Side-chain replacements in a nanobody against a bacterial DUF3764 protein

The target is a bacterial DUF3764 domain-containing protein, or possibly one domain of it, with the sequence: MTETTVLDFRLSNSFEEYRDHMNAPEQQAMFAQMGVSTFYIGVCKDDPTRATVMFQGPENVLHDVFINPETKPVVEASGHVYDGTVITRWLA

The starting nanobody, numbered sequentially rather than by an antibody scheme, is: QVQLQESGGGLVQAGGSLRLSCAASGTLADYNILGWYRQAPGKEREFVATIFSSGYAKYADSVKGRFTISRDNAKNTVYLQMNSLKPEDTAVYYCAVLDFNGFKPKYWGQGTQVTVSS

A model of the two together, with the target as the first chain:
Amino acid sequence: MTETTVLDFRLSNSFEEYRDHMNAPEQQAMFAQMGVSTFYIGVCKDDPTRATVMFQGPENVLHDVFINPETKPVVEASGHVYDGTVITRWLA
Amino acid sequence: QVQLQESGGGLVQAGGSLRLSCAASGTLADYNILGWYRQAPGKEREFVATIFSSGYAKYADSVKGRFTISRDNAKNTVYLQMNSLKPEDTAVYYCAVLDFNGFKPKYWGQGTQVTVSS
């Protein structure tokens, strides 16, 4: 089954900086190696310090990678504030 | 820091099977990506398989359908089940922890020899 993982989080940089990092070829290649892809990257209209990213991929992959403590410094290098991230998971 | 030790290598006839084990000294569950690599004499170390913390696995084309990687976080162990072995599978097999940033090996085991005779 495929799984959609939605992350809702704070930014420590500008959304443009975050989006450019996420869309960079090397970052997209890392996602592809995990079998996941991004299909939405957006900023909250009413609060430019909040963003949402939606991933699609194999069940459990993005979630289990994200919650592993090794992931925090890599995620935070993008401007994604790791602590306080809200995760929701959807099956299709 | 993690220390890795492979076992289960040996001499086997073509068509045979072996199961490699890799014991880790640290907490294996703390690492997102584990893998197996191999090195034949005079060749560079090449990718065989990786497994993510979720259980999602990827394989080199040359071993797909014959090899299965698995992890047992409770035992701090990674396995490589090798079936339908061929002489070209002859190599030293290395267990590895991969760096999540860049997906490159950062910790290596000592290696275990696998020899497949025709």
């Amino acid at each position: 089954m495929t799984e959609t993982t939605v992350l809702d989080f704070r930014l420590s940089n500008s959304f443009e900086e975050y989006r450019d990092h996420m869309n960079a070829p090397e970052q997209q290649a890392m996602f592809a190696q995990m079998g996941v892809s991004t299909f939405y990257i957006g900023v909250c209209k009413d609060d430019p310090t909040r963003a949402t990213v939606m991933f699609q991929g194999p069940e459990n992959v993005l979630h289990d990678v994200f919650i592993n403590p090794e992931t925090k410094p890599v995620v935070e290098a993008s401007g994604h504030v790791y602590d306080g991230t809200v995760i929701t998971r959807w099956l299709a | 820091q993690v220390q890795l030790q492979e076992s289960g290598g040996g001499l086997v006839q073509a068509g045979g099977s072996l199961r490699l084990s890799c014991a880790a000294s640290g907490t294996l569950a703390d690492y997102n990506i584990l893998g197996w690599y191999r090195q034949a004499p005079g060749k560079e170390r090449e990718f065989v398989a990786t497994i993510f913390s979720s259980g999602y696995a990827k394989y080199a084309d040359s071993v797909k359908g014959r090899f299965t990687i698995s992890r047992d976080n409770a035992k701090n162990t990674v396995y490589l089940q090798m079936n339908s072995l061929k002489p070209e599978d002859t190599a030293v097999y290395y267990c590895a922890v991969l760096d999540f940033n860049g997906f490159k090996p950062k910790y290596w085991g000592q290696g275990t020899q696998v020899t497949v005779s025709s």

All structures here are models, and every gain or loss of binding is computed rather than measured.

The first candidate has isoleucine in place of Phe52 and tryptophan in place of Tyr56, both in the nanobody's CDR2 loop. It is inferior by the score to the starting design, which serves as the baseline. One replacement removes an aromatic ring and the other enlarges one, but neither molecule has a reliably predicted position on the target, so contacts cannot explain the difference.

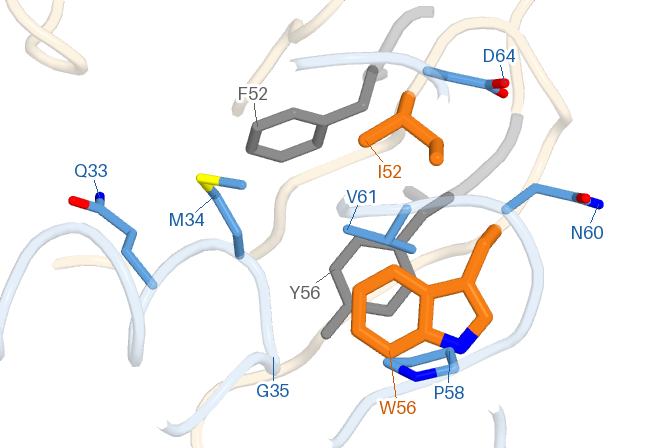
Ile52 and Trp56 are shown with target Met34, Pro58 and Val61, with old side chains gray, new ones orange and target residues blue. Each close-up shows one of several predicted models, with close polar atoms joined by dashes; the text counts only contacts that most of the models share.

With histidine in place of Tyr31 in CDR1 and tryptophan in place of Phe100 in CDR3, computed binding goes down. The ring at 31 shrinks while the ring at 100 grows. The binding mode remains uncertain, and the two effects cannot be separated.

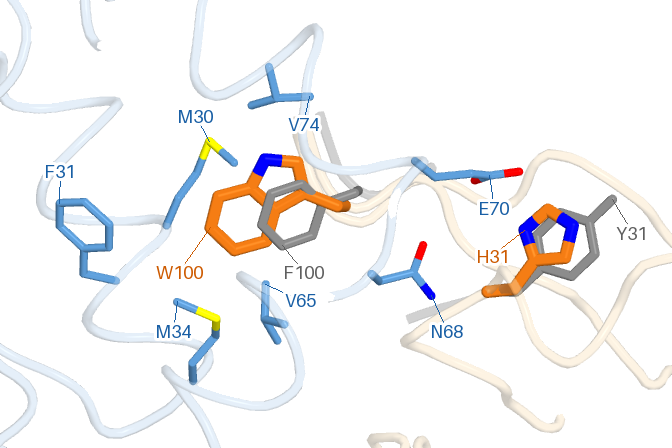
His31 and Trp100 are shown with target Met34, Val65, Asn68 and Glu70.

Methionine in place of Lys58 in CDR2, together with leucine in place of Lys106 in CDR3, is computed to be unfavorable. Two positive charges give way to hydrophobic side chains. Such groups generally help when they are buried against a partner, and no dependable model shows that happening here.

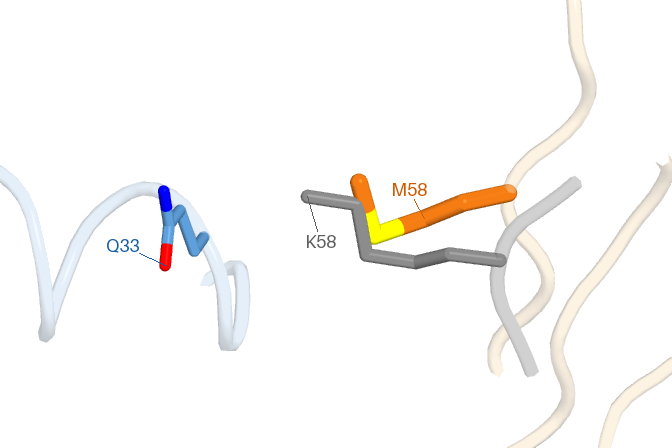
Met58 is shown with target Gln33.

The next candidate carries arginine in place of Asn32 in CDR1 and asparagine in place of Ser54 in CDR2. It is inferior by the score. Both side chains are larger and offer more ways to form hydrogen bonds, yet the nanobody still finds no definite site.

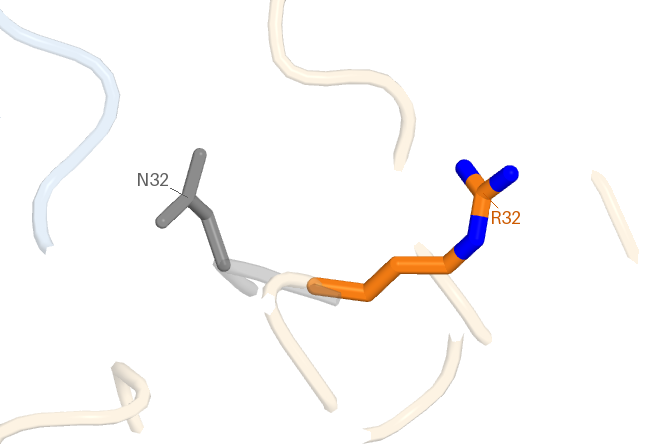
Arg32 is shown with the old binder laid onto the new pose and no target residue near enough to draw.

Serine in place of Phe52 and histidine in place of Ser54 make computed binding go down. In effect, CDR2 loses a large nonpolar ring and acquires a polar one two residues along. There are no trustworthy contacts from which to assign a cause.

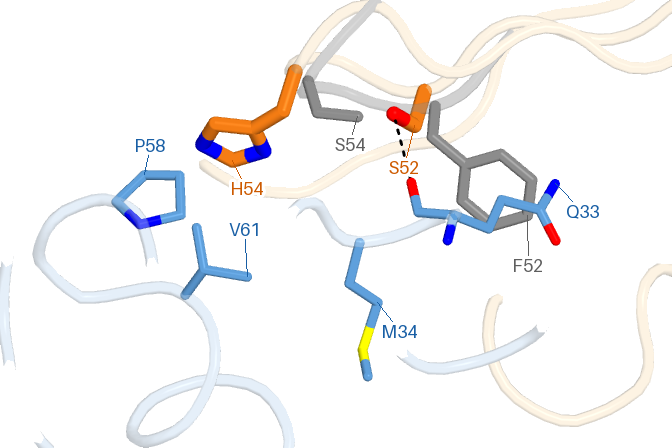
Ser52 and His54 are shown with target Gln33, Met34, Pro58 and Val61, the old binder laid onto the new pose.

Glutamate in place of Tyr31, combined with tyrosine in place of Ser54, is computed to be unfavorable. CDR1 trades a ring for a negative charge and CDR2 gains bulk, while the placement of the nanobody stays unresolved.

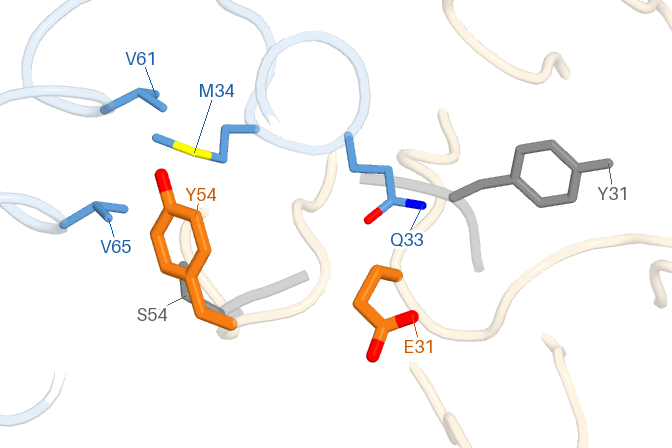
Glu31 and Tyr54 are shown with target Met34, Val61 and Val65, the old binder laid onto the new pose.

A candidate with only aspartate in place of Ser54 is inferior by the score. This time the loss belongs to one replacement, a carboxylate for a small hydroxyl group, although the model is too uncertain to reveal why.

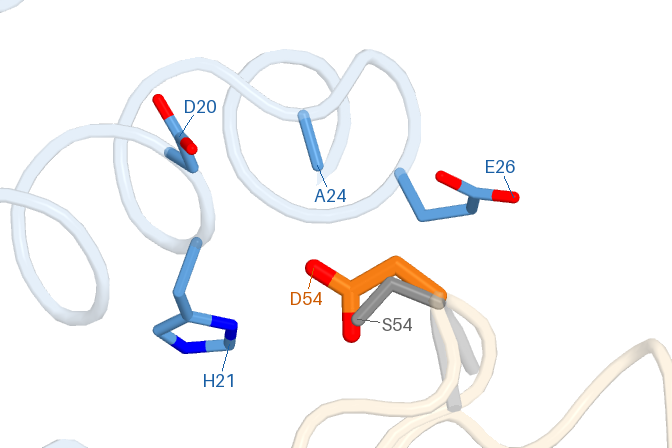
Asp54 is shown with target Asp20, His21 and Glu26, the old binder laid onto the new pose.

With tyrosine in place of Asn101 in CDR3, computed binding goes down. The extra aromatic surface does not settle the loop on any part of the target.

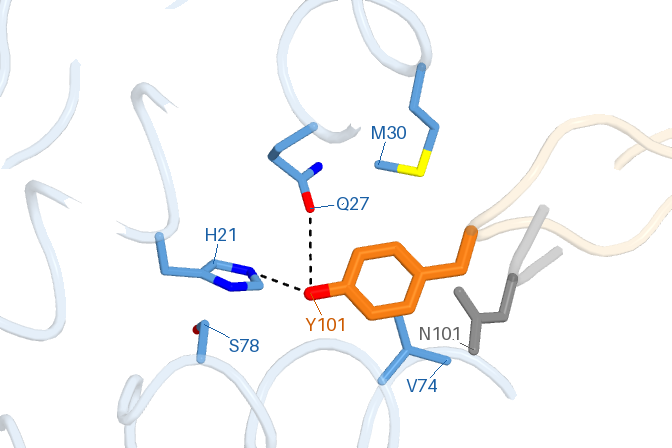
Tyr101 is shown with target Gln27, Met30 and Val74.

Phenylalanine in place of Tyr56 and serine in place of Lys58 are together computed to be unfavorable. CDR2 loses the tyrosine hydroxyl and a long, charged side chain. No credible complex emerges, and the starting design remains the baseline.

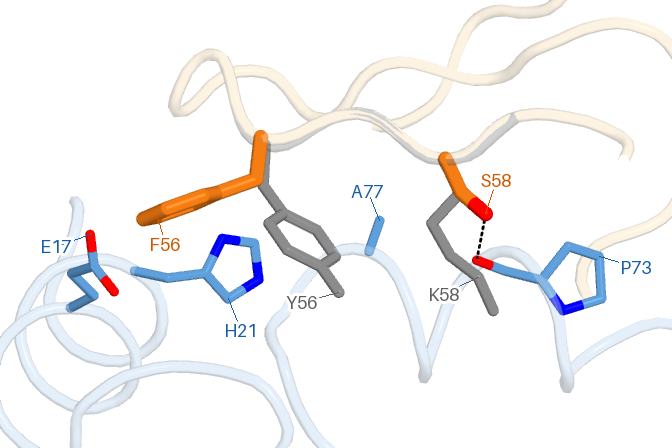
Phe56 and Ser58 are shown with target Glu17, His21 and Pro73, the old binder laid onto the new pose.

The candidate with aspartate in place of Asn101 is superior by the score. Where the asparagine had no definable contacts, the nanobody now takes up a confidently modelled position, with Asp101 against target Val74. The two side chains are nearly the same size, so the main change is an added negative charge. Contact with a nonpolar valine does not explain why that helps; the aspartate may instead favor a suitable shape of CDR3. This candidate becomes the baseline.

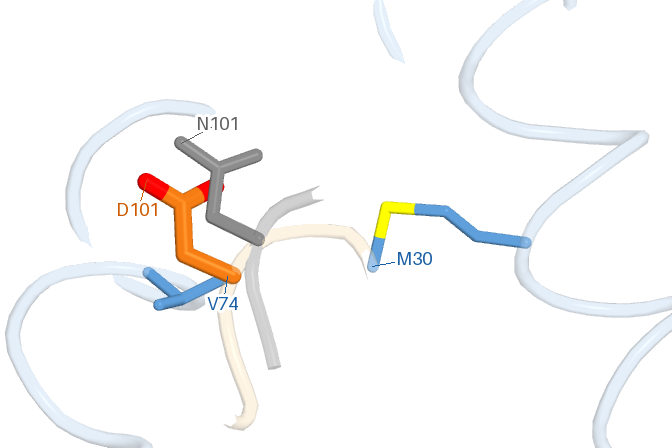
Asp101 is shown with target Met30 and Val74.

With aspartate in place of Lys106, computed binding goes down sharply. In the baseline, this CDR3 lysine forms a salt bridge with target Glu70; after the replacement, the complex is no longer well defined. The likely reason is that an attraction is lost and a like charge is brought toward the glutamate. Lys106 is retained.

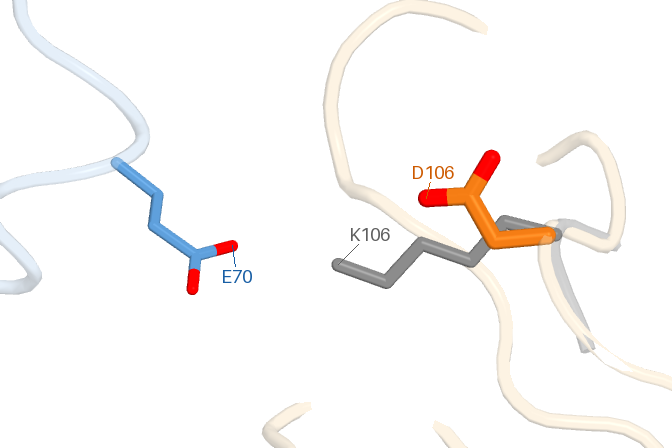
Asp106 is shown with target Glu70, the variant laid onto the earlier design's pose.

Glutamate in place of Asp30 and methionine in place of Leu34, both in CDR1, are computed to be favorable. Neither position makes a persistent contact with the target before or after. Elsewhere, the backbone of nanobody Tyr31 gains a hydrogen bond to target Asn68, while nanobody Phe100 loses its contact with target Glu70. These conservative replacements may therefore act indirectly, by adjusting how the loops sit, and neither can be credited alone. Both join Asp101 in the baseline.

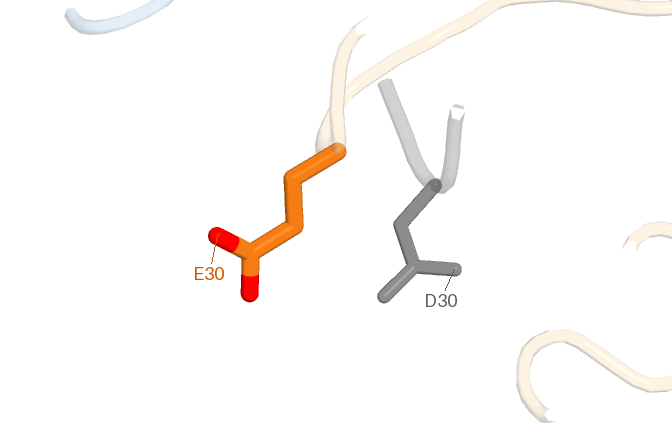
Glu30 is shown with no target residue close enough to be drawn.

A candidate with valine in place of both Tyr31 and Phe52 is far inferior by the score. In the baseline, Tyr31 lies against target Asp64 and Ile67, in addition to making its backbone bond to Asn68. Phe52 rests on a hydrophobic patch formed by target Met34, Val61 and Val65. With the valines, no reliable arrangement is found. Valine is hydrophobic but short, and probably cannot cover the surface that a ring covers, although either replacement could account for the loss.

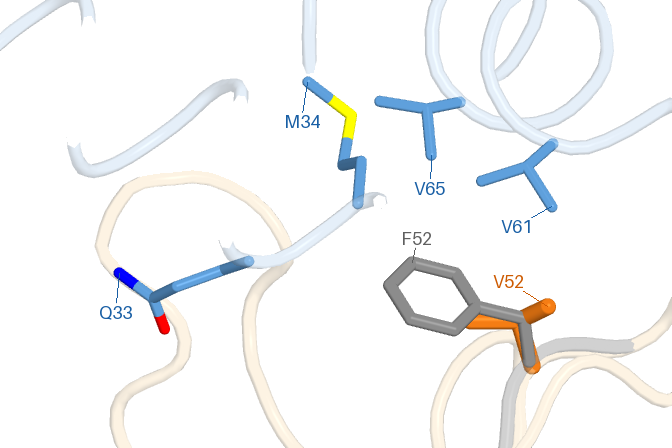
Val52 is shown with target Met34, Val61 and Val65, the variant laid onto the earlier design's pose.

Aspartate in place of Tyr31 with arginine in place of Ser54 is computed to be strongly unfavorable. The modelled complex loses its definition. Aspartate removes the ring from target Ile67 and would put a negative charge near target Asp64. Ser54 only grazes target Glu59, Asn60, Val61 and Asp64, and although arginine might seem suited to the acidic residues there, the pair shows no benefit. Any such attraction may be outweighed by crowding or by the change at 31.

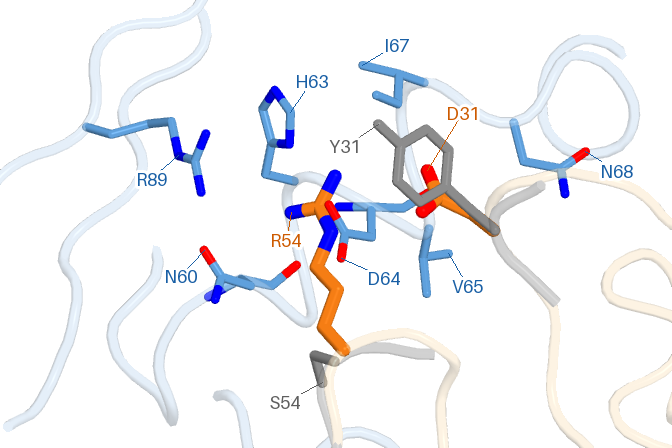
Asp31 and Arg54 are shown with target Asn60, Asp64, Ile67 and Asn68, the variant laid onto the earlier design's pose.

With histidine in place of Tyr31 and methionine in place of Phe100, computed binding goes up markedly. His31 preserves the tyrosine's contacts with target Asp64 and Ile67 and the backbone hydrogen bond to Asn68. Met100 keeps the phenylalanine's contacts with target Val65 and Asn68 and also reaches Glu70. In CDR1, Ala29 now meets target Glu70, and the backbone of Glu30 adds another hydrogen bond to Asn68.

A plausible interpretation is that a smaller ring and a flexible hydrophobic chain let both loops fit more closely around target Asn68. The gain belongs to the pair, however. His31 also appeared in the unfavorable candidate with Trp100, made from the starting design, so it does not guarantee an improvement. His31 and Met100 are both carried into the baseline.

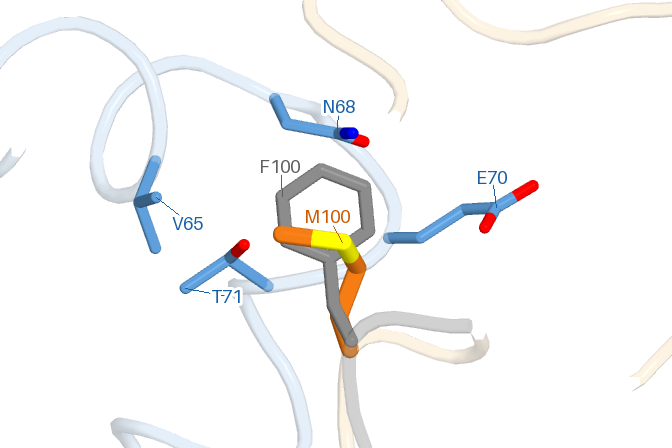
Met100 is shown with target Val65, Asn68, Glu70 and Thr71.

The candidate with phenylalanine in place of Glu30 and tryptophan in place of Phe52 is far inferior by the score. The baseline has Glu30 bonded through its backbone to target Asn68 and Phe52 seated on target Met34, Val61 and Val65, whereas the new model has no secure placement. Phenylalanine has the same backbone groups as glutamate, but might alter the course of the loop. Tryptophan may be too large for the hydrophobic patch, which, with the earlier smaller residues at 52, would suggest a narrow size preference.

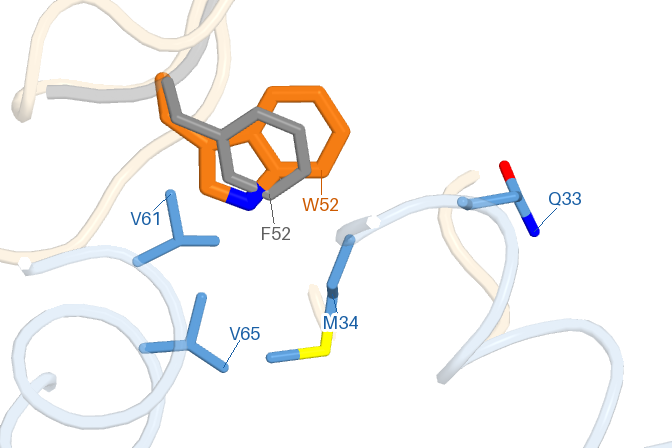
Trp52 is shown with target Met34, Val61 and Val65, the variant laid onto the earlier design's pose.

With arginine in place of both Tyr56 in CDR2 and Gly102 in CDR3, computed binding goes down steeply. Tyr56 covers target Met34, Gly35, Pro58 and Val61, a largely nonpolar surface that suits a flat ring and offers no countercharge to arginine. Gly102 just brushes target Met30 and Gln33, and a long side chain there could crowd the interface or restrict the loop. Either effect might explain why the nanobody no longer docks convincingly.

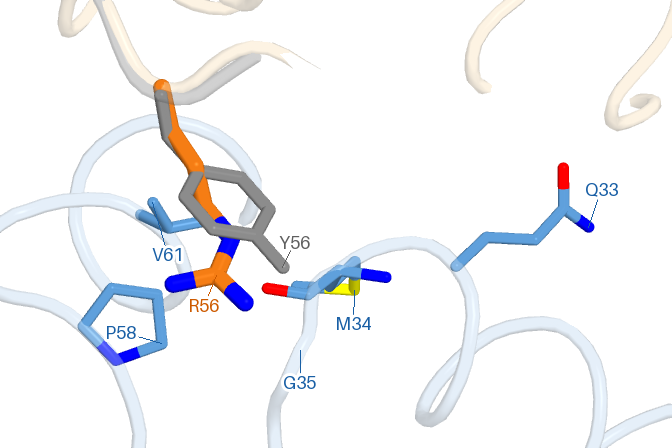
Arg56 is shown with target Met34, Gly35, Pro58 and Val61, the variant laid onto the earlier design's pose.

Methionine in place of Ala29 together with tyrosine in place of Asp101 is computed to be highly unfavorable. Two compact residues, lying against target Glu70 and Val74 respectively, give way to much larger ones, and the predicted binding mode becomes uncertain. Lack of room is one possible cause. The candidate also gives up the aspartate that first yielded a well-defined complex, and tyrosine at 101 was already unfavorable by itself in the starting design.

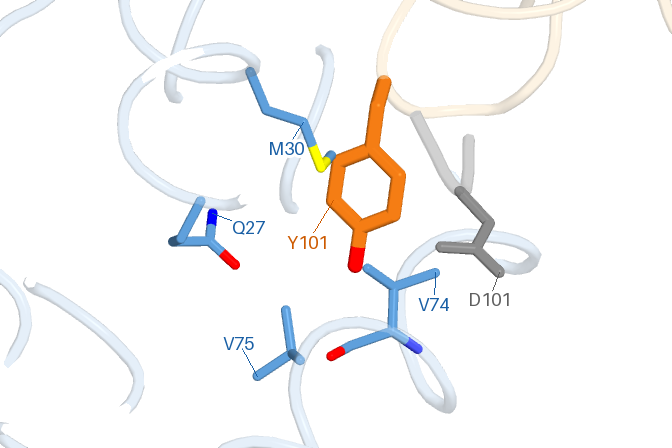
Tyr101 is shown with target Gln27, Met30, Val74 and Val75, the variant laid onto the earlier design's pose.

The best design overall carries Glu30, His31, Met34, Met100 and Asp101. It is far superior to the start by the score, and its interface is predicted with confidence. Its sequence is: QVQLQESGGGLVQAGGSLRLSCAASGTLAEHNIMGWYRQAPGKEREFVATIFSSGYAKYADSVKGRFTISRDNAKNTVYLQMNSLKPEDTAVYYCAVLDMDGFKPKYWGQGTQVTVSS

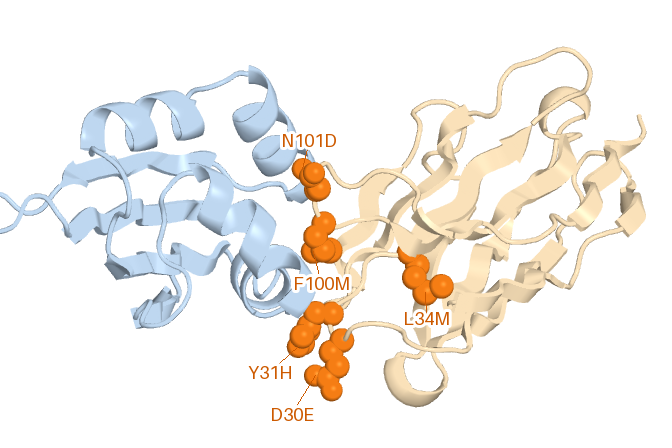
The whole final complex is shown with the target pale blue, the binder pale orange and side chains that differ from the start as orange spheres.

The predictions favor a binder that covers the target's mostly helical, hydrophobic surface with aromatic rings. Nanobody Phe52 lies on target Met34, Val61 and Val65, Tyr56 on Met34, Gly35, Pro58 and Val61, and Phe103 on Met30, Gln33 and Met34, with nanobody Lys58 alongside target Gln33. Around target Asn68, they favor backbone hydrogen bonds from nanobody positions 30 and 31, a ring such as histidine at 31 against target Asp64 and Ile67, and flexible methionine at 100 against target Val65, Asn68 and Glu70. Small side chains appear to suit the edges, with alanine at 29 and aspartate at 101. Lysine is preferred to aspartate at 106, although its salt bridge, seen in an intermediate design, is not among the final contacts.

The clearest things to avoid, each tested alone, are aspartate at nanobody position 106 and, in the starting design, aspartate at 54 or tyrosine at 101. The predictions also weigh against resizing Phe52, replacing Tyr56, putting valine or an acidic residue at 31, and adding bulk at 29, 30, 54 or 102, although these cautions rest on paired replacements and are less certain.